Mutating a minibinder against a MalM family protein

The starting design is an 81-residue minibinder that pairs one of its strands with a strand of its target, a MalM family protein from Paraburkholderia. All structures and mutation effects here are computed predictions, not measurements.

Target: MSDSRICCKSLASIPTETLQIGEVRSVHFDAASSPVLRFPEGNGVFAAFRLPDQVPQSSLRIRTWLSSSVLPVATFVKPNAMFLDADFHIIDSPRDASLLLAAATWQGIYGEAMFAVPARAVYLIVYSGDARAKRLIVSSANGNRFAIPFAYSGNIDVTLSRSE

Starting design: GAIISIERDGNRALIAVRLRRSDREEVRRYWRALKRLRRRLIRDAERIGLESADLYKIEDEENPEFVTLALFIKFRPRGAQ

Modelled complex:
Amino acid sequence: MSDSRICCKSLASIPTETLQIGEVRSVHFDAASSPVLRFPEGNGVFAAFRLPDQVPQSSLRIRTWLSSSVLPVATFVKPNAMFLDADFHIIDSPRDASLLLAAATWQGIYGEAMFAVPARAVYLIVYSGDARAKRLIVSSANGNRFAIPFAYSGNIDVTLSRSE
Amino acid sequence: GAIISIERDGNRALIAVRLRRSDREEVRRYWRALKRLRRRLIRDAERIGLESADLYKIEDEENPEFVTLALFIKFRPRGAQ
């Protein structure tokens, strides 16, 4: 991802959309046209949200979909989350998470990452993960194995929920 | 224990079973059962209007604790052929 694509001088200048508790927000990342920032892991495409006020004990679920049911050409986005406080300072929290569940719905095959929302978080940046070695393994009934690589383009669903 | 979901949307259906990988006999039993079901669907494909039946075992390399067994079923649309 080229440095010439970087959108913004500072984190404070990034426009955000409000994310509501319980809302499933679909995000489409496109490597060619989505906005880009420099992250610690490298340049990546992103979507930025304002979190609801006074939401103690929340969790963030990011579901990432395979790009195709044709497994040899399928990819998916490795989701990362960066939380900011009210002053747009990055909160020290895990930005990367393992895909806890690799499962399926009628919409397709997906992986899912869970993040604890820090108590001071006001803003959330969800961004494409790095393309480092990790893959989703899919085995067919015939015994064929497919290592599904990560990509910068793809579809994710973002859901903010209260912890029990 | 096994978490089973069955979903339908129009001409598409999914049977998914989420299991801990450590429950090896249970994983084996569900895998065999889904393979048997897929075989039956394919055998009867013309009669039931089956377009495809794809069975997958899905694992996250970073979190090998769980496995999902997923059977994707698609039927031909009525009157579209």

Residues belong to the binder unless marked as the target's. Along strand 3 and the following loop, L55, K57, E59 and E61 form backbone hydrogen bonds with target A141, S139, I137 and R135. Y56, I58 and F72 cover a hydrophobic patch around target I109, while E7, D9, R12 and L14 gather around target W106. Each mutant is made from the parent sequence, the best design so far.

1. Problem: Is mutating R to M at position 18 and I to Q at position 58 a predicted downgrade? Solution: Yes, a large one. In the parent, R18 touches target L101, and I58 nestles among target A102, I109, L136 and V138. The mutant cannot be placed reliably, plausibly because a polar amide suits that hydrophobic patch poorly.

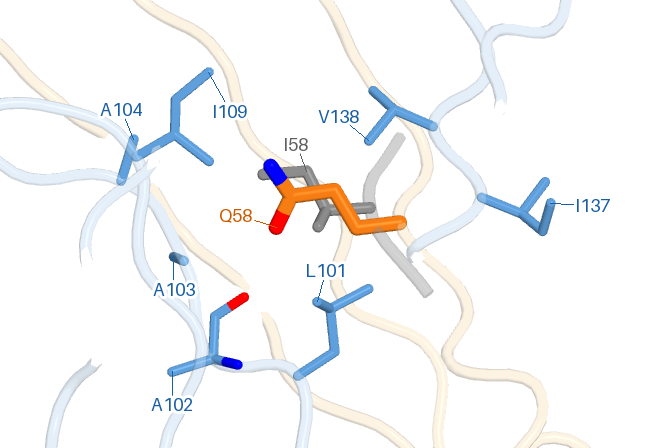
I to Q at position 58 near target A102, I109 and V138, with the old side chain gray, the new orange and target residues blue. Throughout, dashed lines are the polar contacts of just the one model drawn; a bond that most other predictions lack is treated as absent in the text.

2. Problem: Would E to Q at position 7, R to E at 12, I to V at 58 and E to Q at 59 improve predicted binding? Solution: No, they worsen it. The parent's E7 and R12 meet target W106, and E59 meets target I137. The mutant's placement is uncertain, though valine may fill less of the patch beneath position 58.

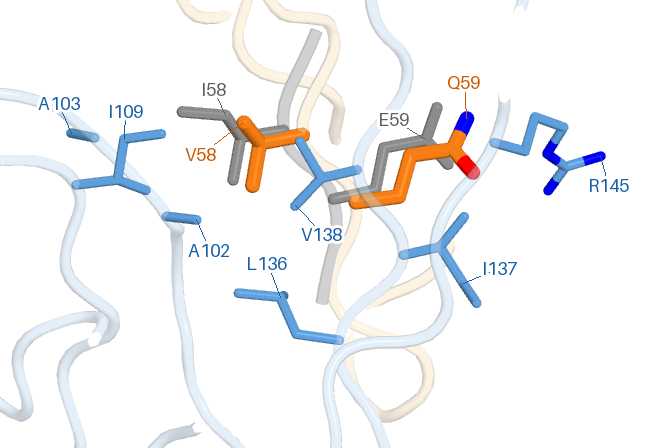
I to V at position 58 and E to Q at 59, near target I109, I137 and V138.

3. Problem: How does E to Q at position 7, with K to D at 57 and E to D at 62, compare in predicted affinity? Solution: It falls short of the parent. E7 originally bonds to the target W106 backbone, K57 pairs with target S139, and E62 touches target K134. No dependable pose emerges to show which change matters.

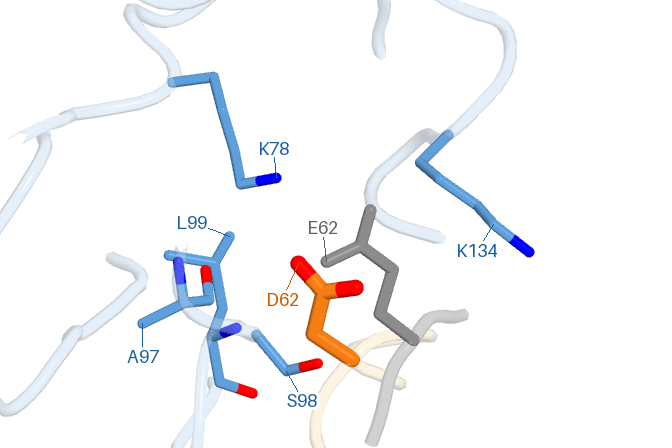
E to D at position 62, overlaid on the parent's pose near target S98 and K134.

4. Problem: Is D to G at position 9, with L to V at 14, E to D at 62 and N to D at 63, a predicted downgrade? Solution: No, a large upgrade, and it becomes the parent sequence. The shorter D62 escapes the like charge of target D96 and forms a salt bridge with target K134, while positions 9 and 14 lose most of their contact around target W106. Better charge pairing may contribute, although D62 also appears in mutant 3.

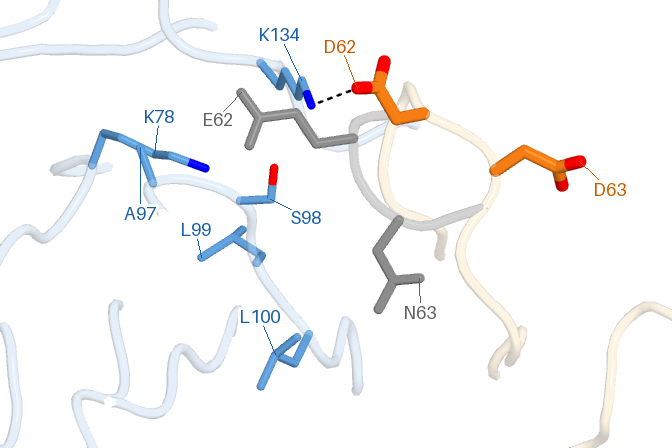
E to D at position 62 and N to D at 63, near target S98 and K134.

5. Problem: Would E to F at position 7, R to W at 8 and D to F at 60 give a better predicted binder? Solution: No, a far worse one. Aromatic rings replace charged residues that touch target T105, graze target W106 and bond to the target L99 backbone, respectively. Without a trustworthy pose, the cause stays open.

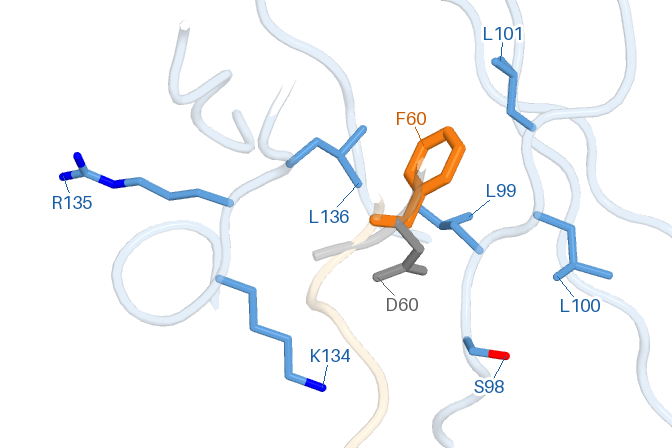
D to F at position 60, near target L99, L101 and L136.

6. Problem: How does predicted affinity respond to E to R at position 7, G to R at 9 and I to F at 58? Solution: It drops. The pose shifts, with F58 reaching target L101 and L136 as well as V138. R9 finds no steady partner, and position 7 leaves target T105 to approach target R63, where the positive charges probably repel.

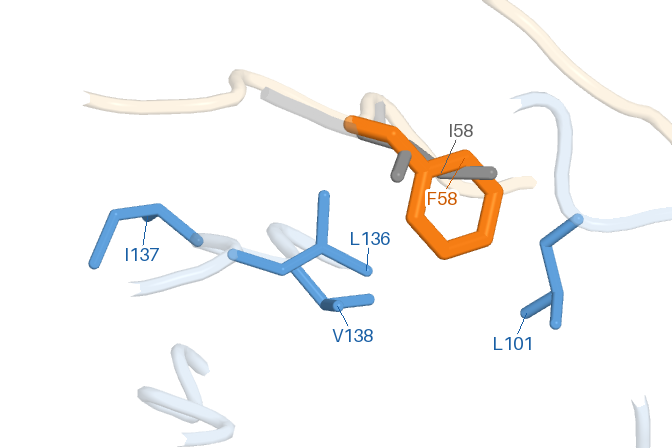
I to F at position 58 near target L101, L136 and V138, with the parent overlaid on the new pose.

7. Problem: Should E to M at position 7 with A to G at 70 count as a predicted downgrade? Solution: Yes. Position 7 trades target T105 for target A103, and new contacts from V14 and F72 do not rescue the mutant. Position 70 has no steady contact either way, but glycine may loosen strand 4.

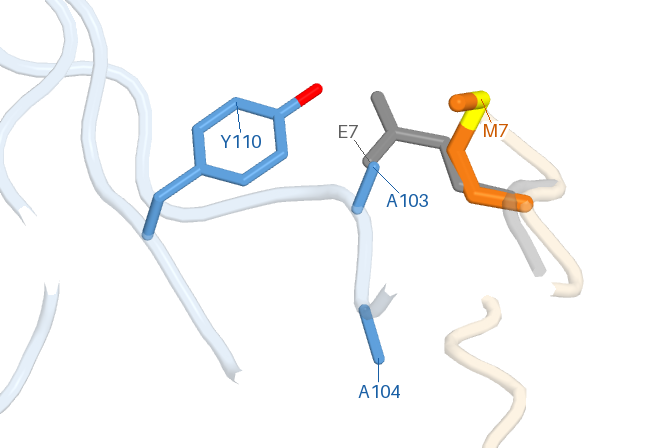
E to M at position 7 near target A103 and A104, with the parent overlaid on the new pose.

8. Problem: Would L to T at position 55, E to V at 59 and E to D at 61 strengthen predicted binding? Solution: No, they weaken it greatly. All three sit along the paired backbone, and the mutant has no reliable pose. The shorter aspartate may miss E61's salt bridge and side-chain hydrogen bond with target R135.

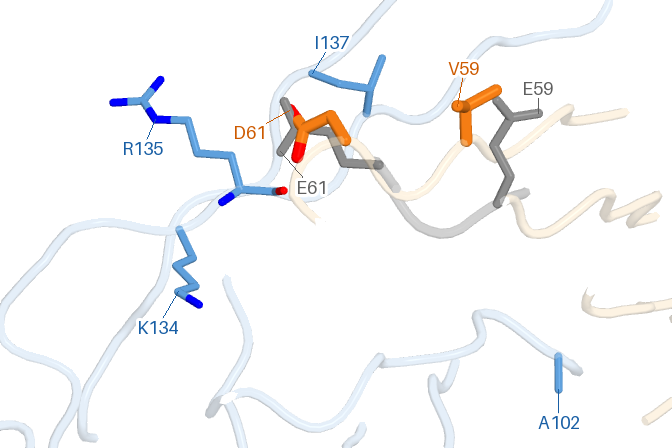
E to D at position 61 and E to V at 59, near target R135 and I137.

9. Problem: How does V to F at position 14 with D to W at 60 compare in predicted affinity? Solution: It closely matches the parent, which stays. Unlike V14, F14 reaches target A104, T105 and W106. W60 exchanges a hydrogen bond to target L99 for broad packing that includes target F76, L101 and L136. The extra contact brings no clear gain.

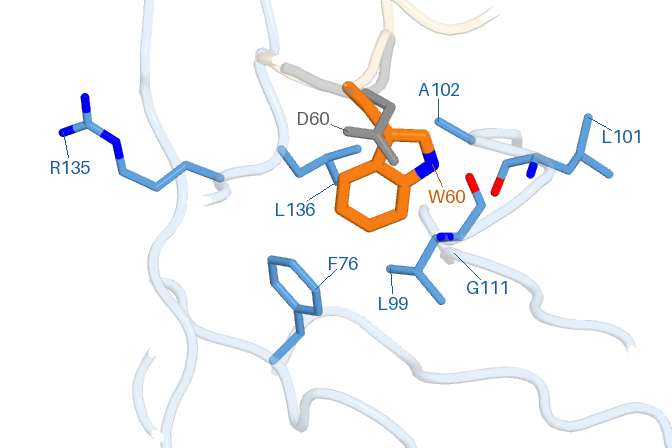
D to W at position 60, near target F76, L99, L101 and L136.

10. Problem: Is E to M at position 7 with D to E at 62 a predicted step down? Solution: Yes. Position 7 again moves from target T105 to A103, and the longer E62 switches its salt bridge from target K134 to K78. Either could explain the loss.

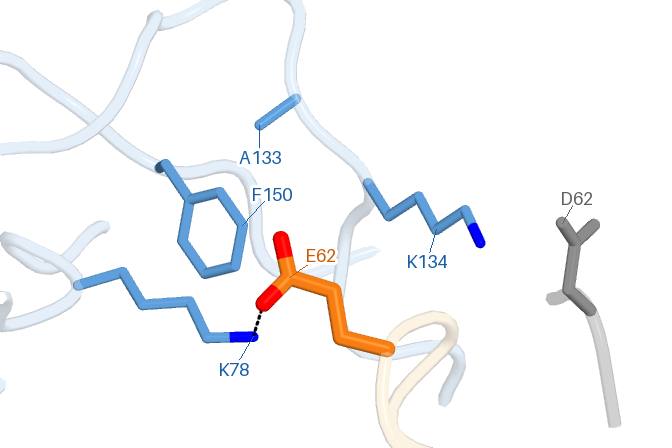
D to E at position 62 near target K78 and K134, with the parent overlaid on the new pose.

11. Problem: Would S to E at position 5, D to S at 60 and L to F at 69 give a better predicted binder? Solution: Yes, a far better one, which becomes the parent sequence. S60 keeps the hydrogen bond to target L99 and now also rests against it, suggesting that a small, neutral hydroxyl fits here. Y56 gains a bond to the target S69 backbone and regains target I109. Positions 5 and 69 make no steady contact, so any contribution from them is probably indirect.

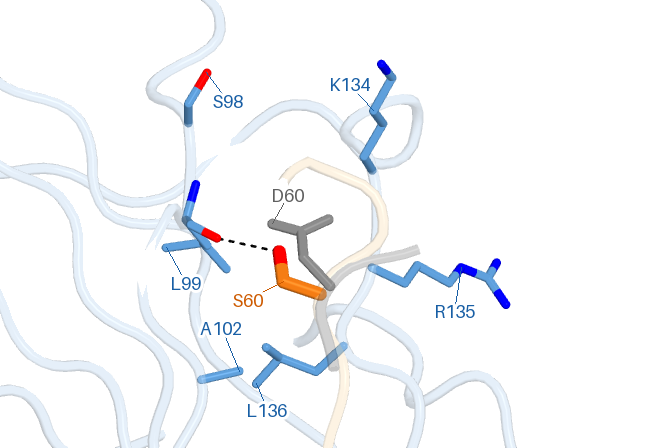
D to S at position 60, near target L99 and L136.

12. Problem: How does I to V at position 58 with E to L at 59 compare in predicted affinity? Solution: It falls far short. L59 preserves the backbone pairing with target I137, but position 58 swaps target A103 for V138, and Y56 loses its bond to target S69. These modest changes do not fully explain so large a drop.

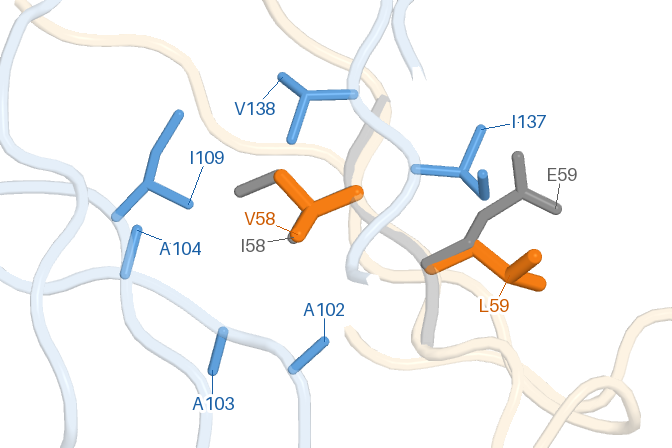
I to V at position 58 and E to L at 59, near target A103, I109 and I137.

13. Problem: Is G to K at position 9 with D to N at 63 a predicted downgrade? Solution: No, an upgrade, and both mutations carry forward. The long K9 side chain lies against target W106, which glycine only brushes. N63 keeps contact with target L100 and adds a hydrogen bond to its backbone, perhaps because an amide can donate one where aspartate cannot.

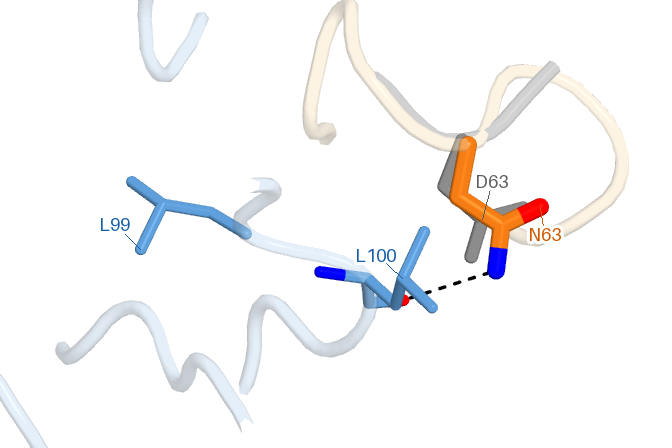
D to N at position 63, near target L99 and L100.

14. Problem: Would L to M at position 55, A to K at 70 and F to N at 72 improve predicted binding? Solution: No, it becomes much worse. M55 holds target A141 as before, and K70 reaches target A103 and I109, but N72 loses the ring's contacts with target A104, G108 and I109. Uncovering this hydrophobic surface while placing a charge beside it is probably costly. E7 and Y56 also lose hydrogen bonds.

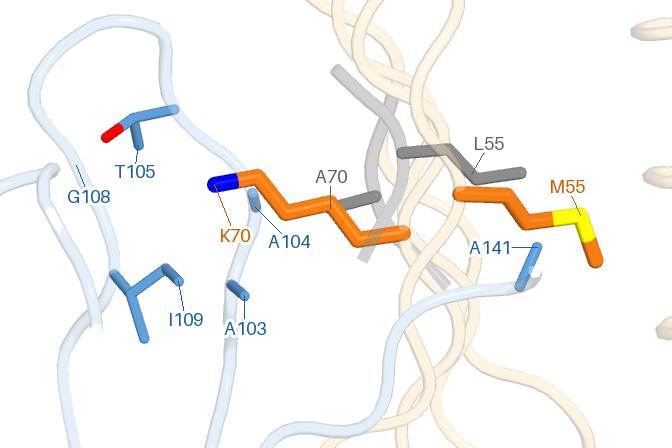
L to M at position 55 and A to K at 70, near target A141, A103 and I109.

15. Problem: How does predicted affinity fare with V to Y at position 14, Y to Q at 56 and E to D at 61? Solution: It falls sharply. In the parent, V14 touches target T105 and W106, Y56 covers target L71, I109 and V138, and E61 grips target R135. The mutant has no convincing pose, but losing the Y56 ring and shortening E61 are plausible causes.

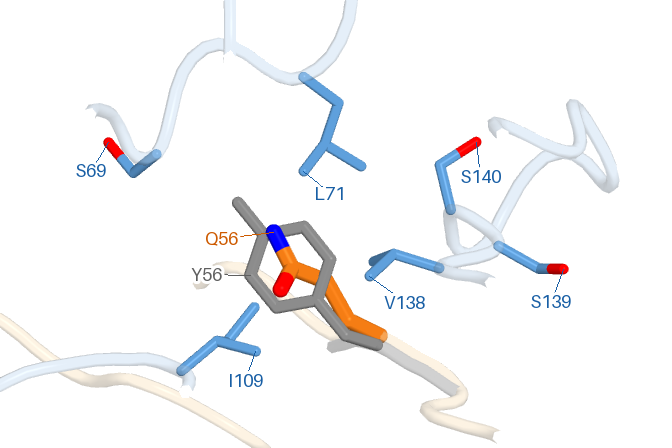
Y to Q at position 56, near target S69, L71, I109 and V138.

16. Problem: Is S to W at position 60 with D to Q at 62 a predicted downgrade? Solution: Yes, a large one. Both parent residues bond to the target L99 backbone, and the mutant cannot be positioned with confidence. Mutant 9 tolerates W60, so Q62 or the changed surroundings may matter more than bulk alone.

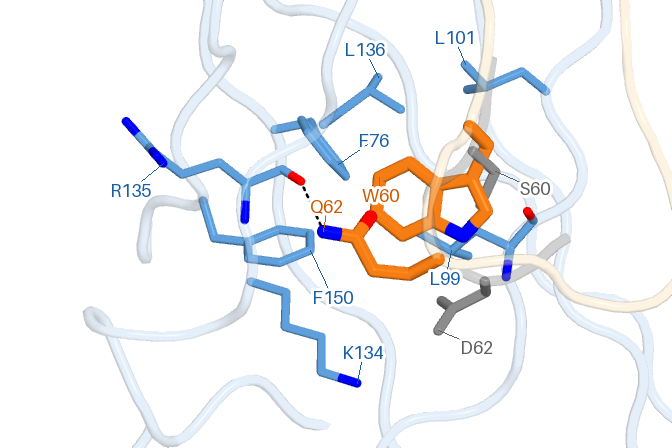
S to W at position 60 and D to Q at 62, near target F76, L99 and K134.

The best design is mutant 13, predicted to bind far better than the start. It differs from the start by E5, K9, V14, S60, D62 and F69.

Final design: GAIIEIERKGNRAVIAVRLRRSDREEVRRYWRALKRLRRRLIRDAERIGLESADLYKIESEDNPEFVTFALFIKFRPRGAQ

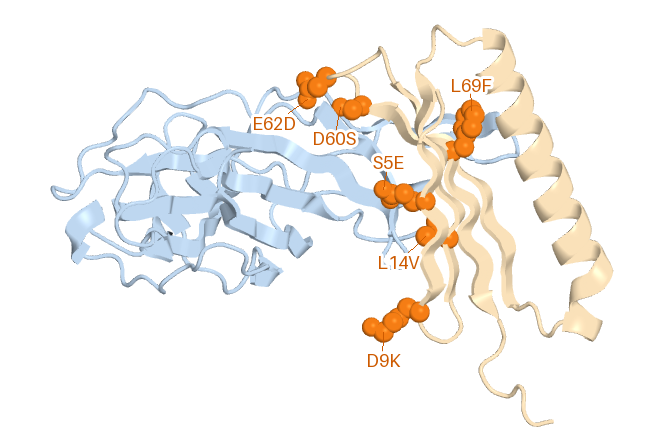
The final complex, with the target pale blue, the binder pale orange and side chains that differ from the start as orange spheres.

The predictions favor a binder whose positions 55, 57, 59 and 61 pair with the target backbone, with aromatic Y56 and F72 and branched I58 covering the patch around target I109. They favor compact polar residues, S60, D62 and N63, bonding to the backbone of target L99 and L100, along with glutamates at 7 and 61 and a long side chain at 9 beside target W106. Since every mutant combines mutations, each preference is an inference. The predictions argue against resizing I58, putting polar groups on the hydrophobic patch, replacing E7, shortening E61, or adding large rings merely to gain contact.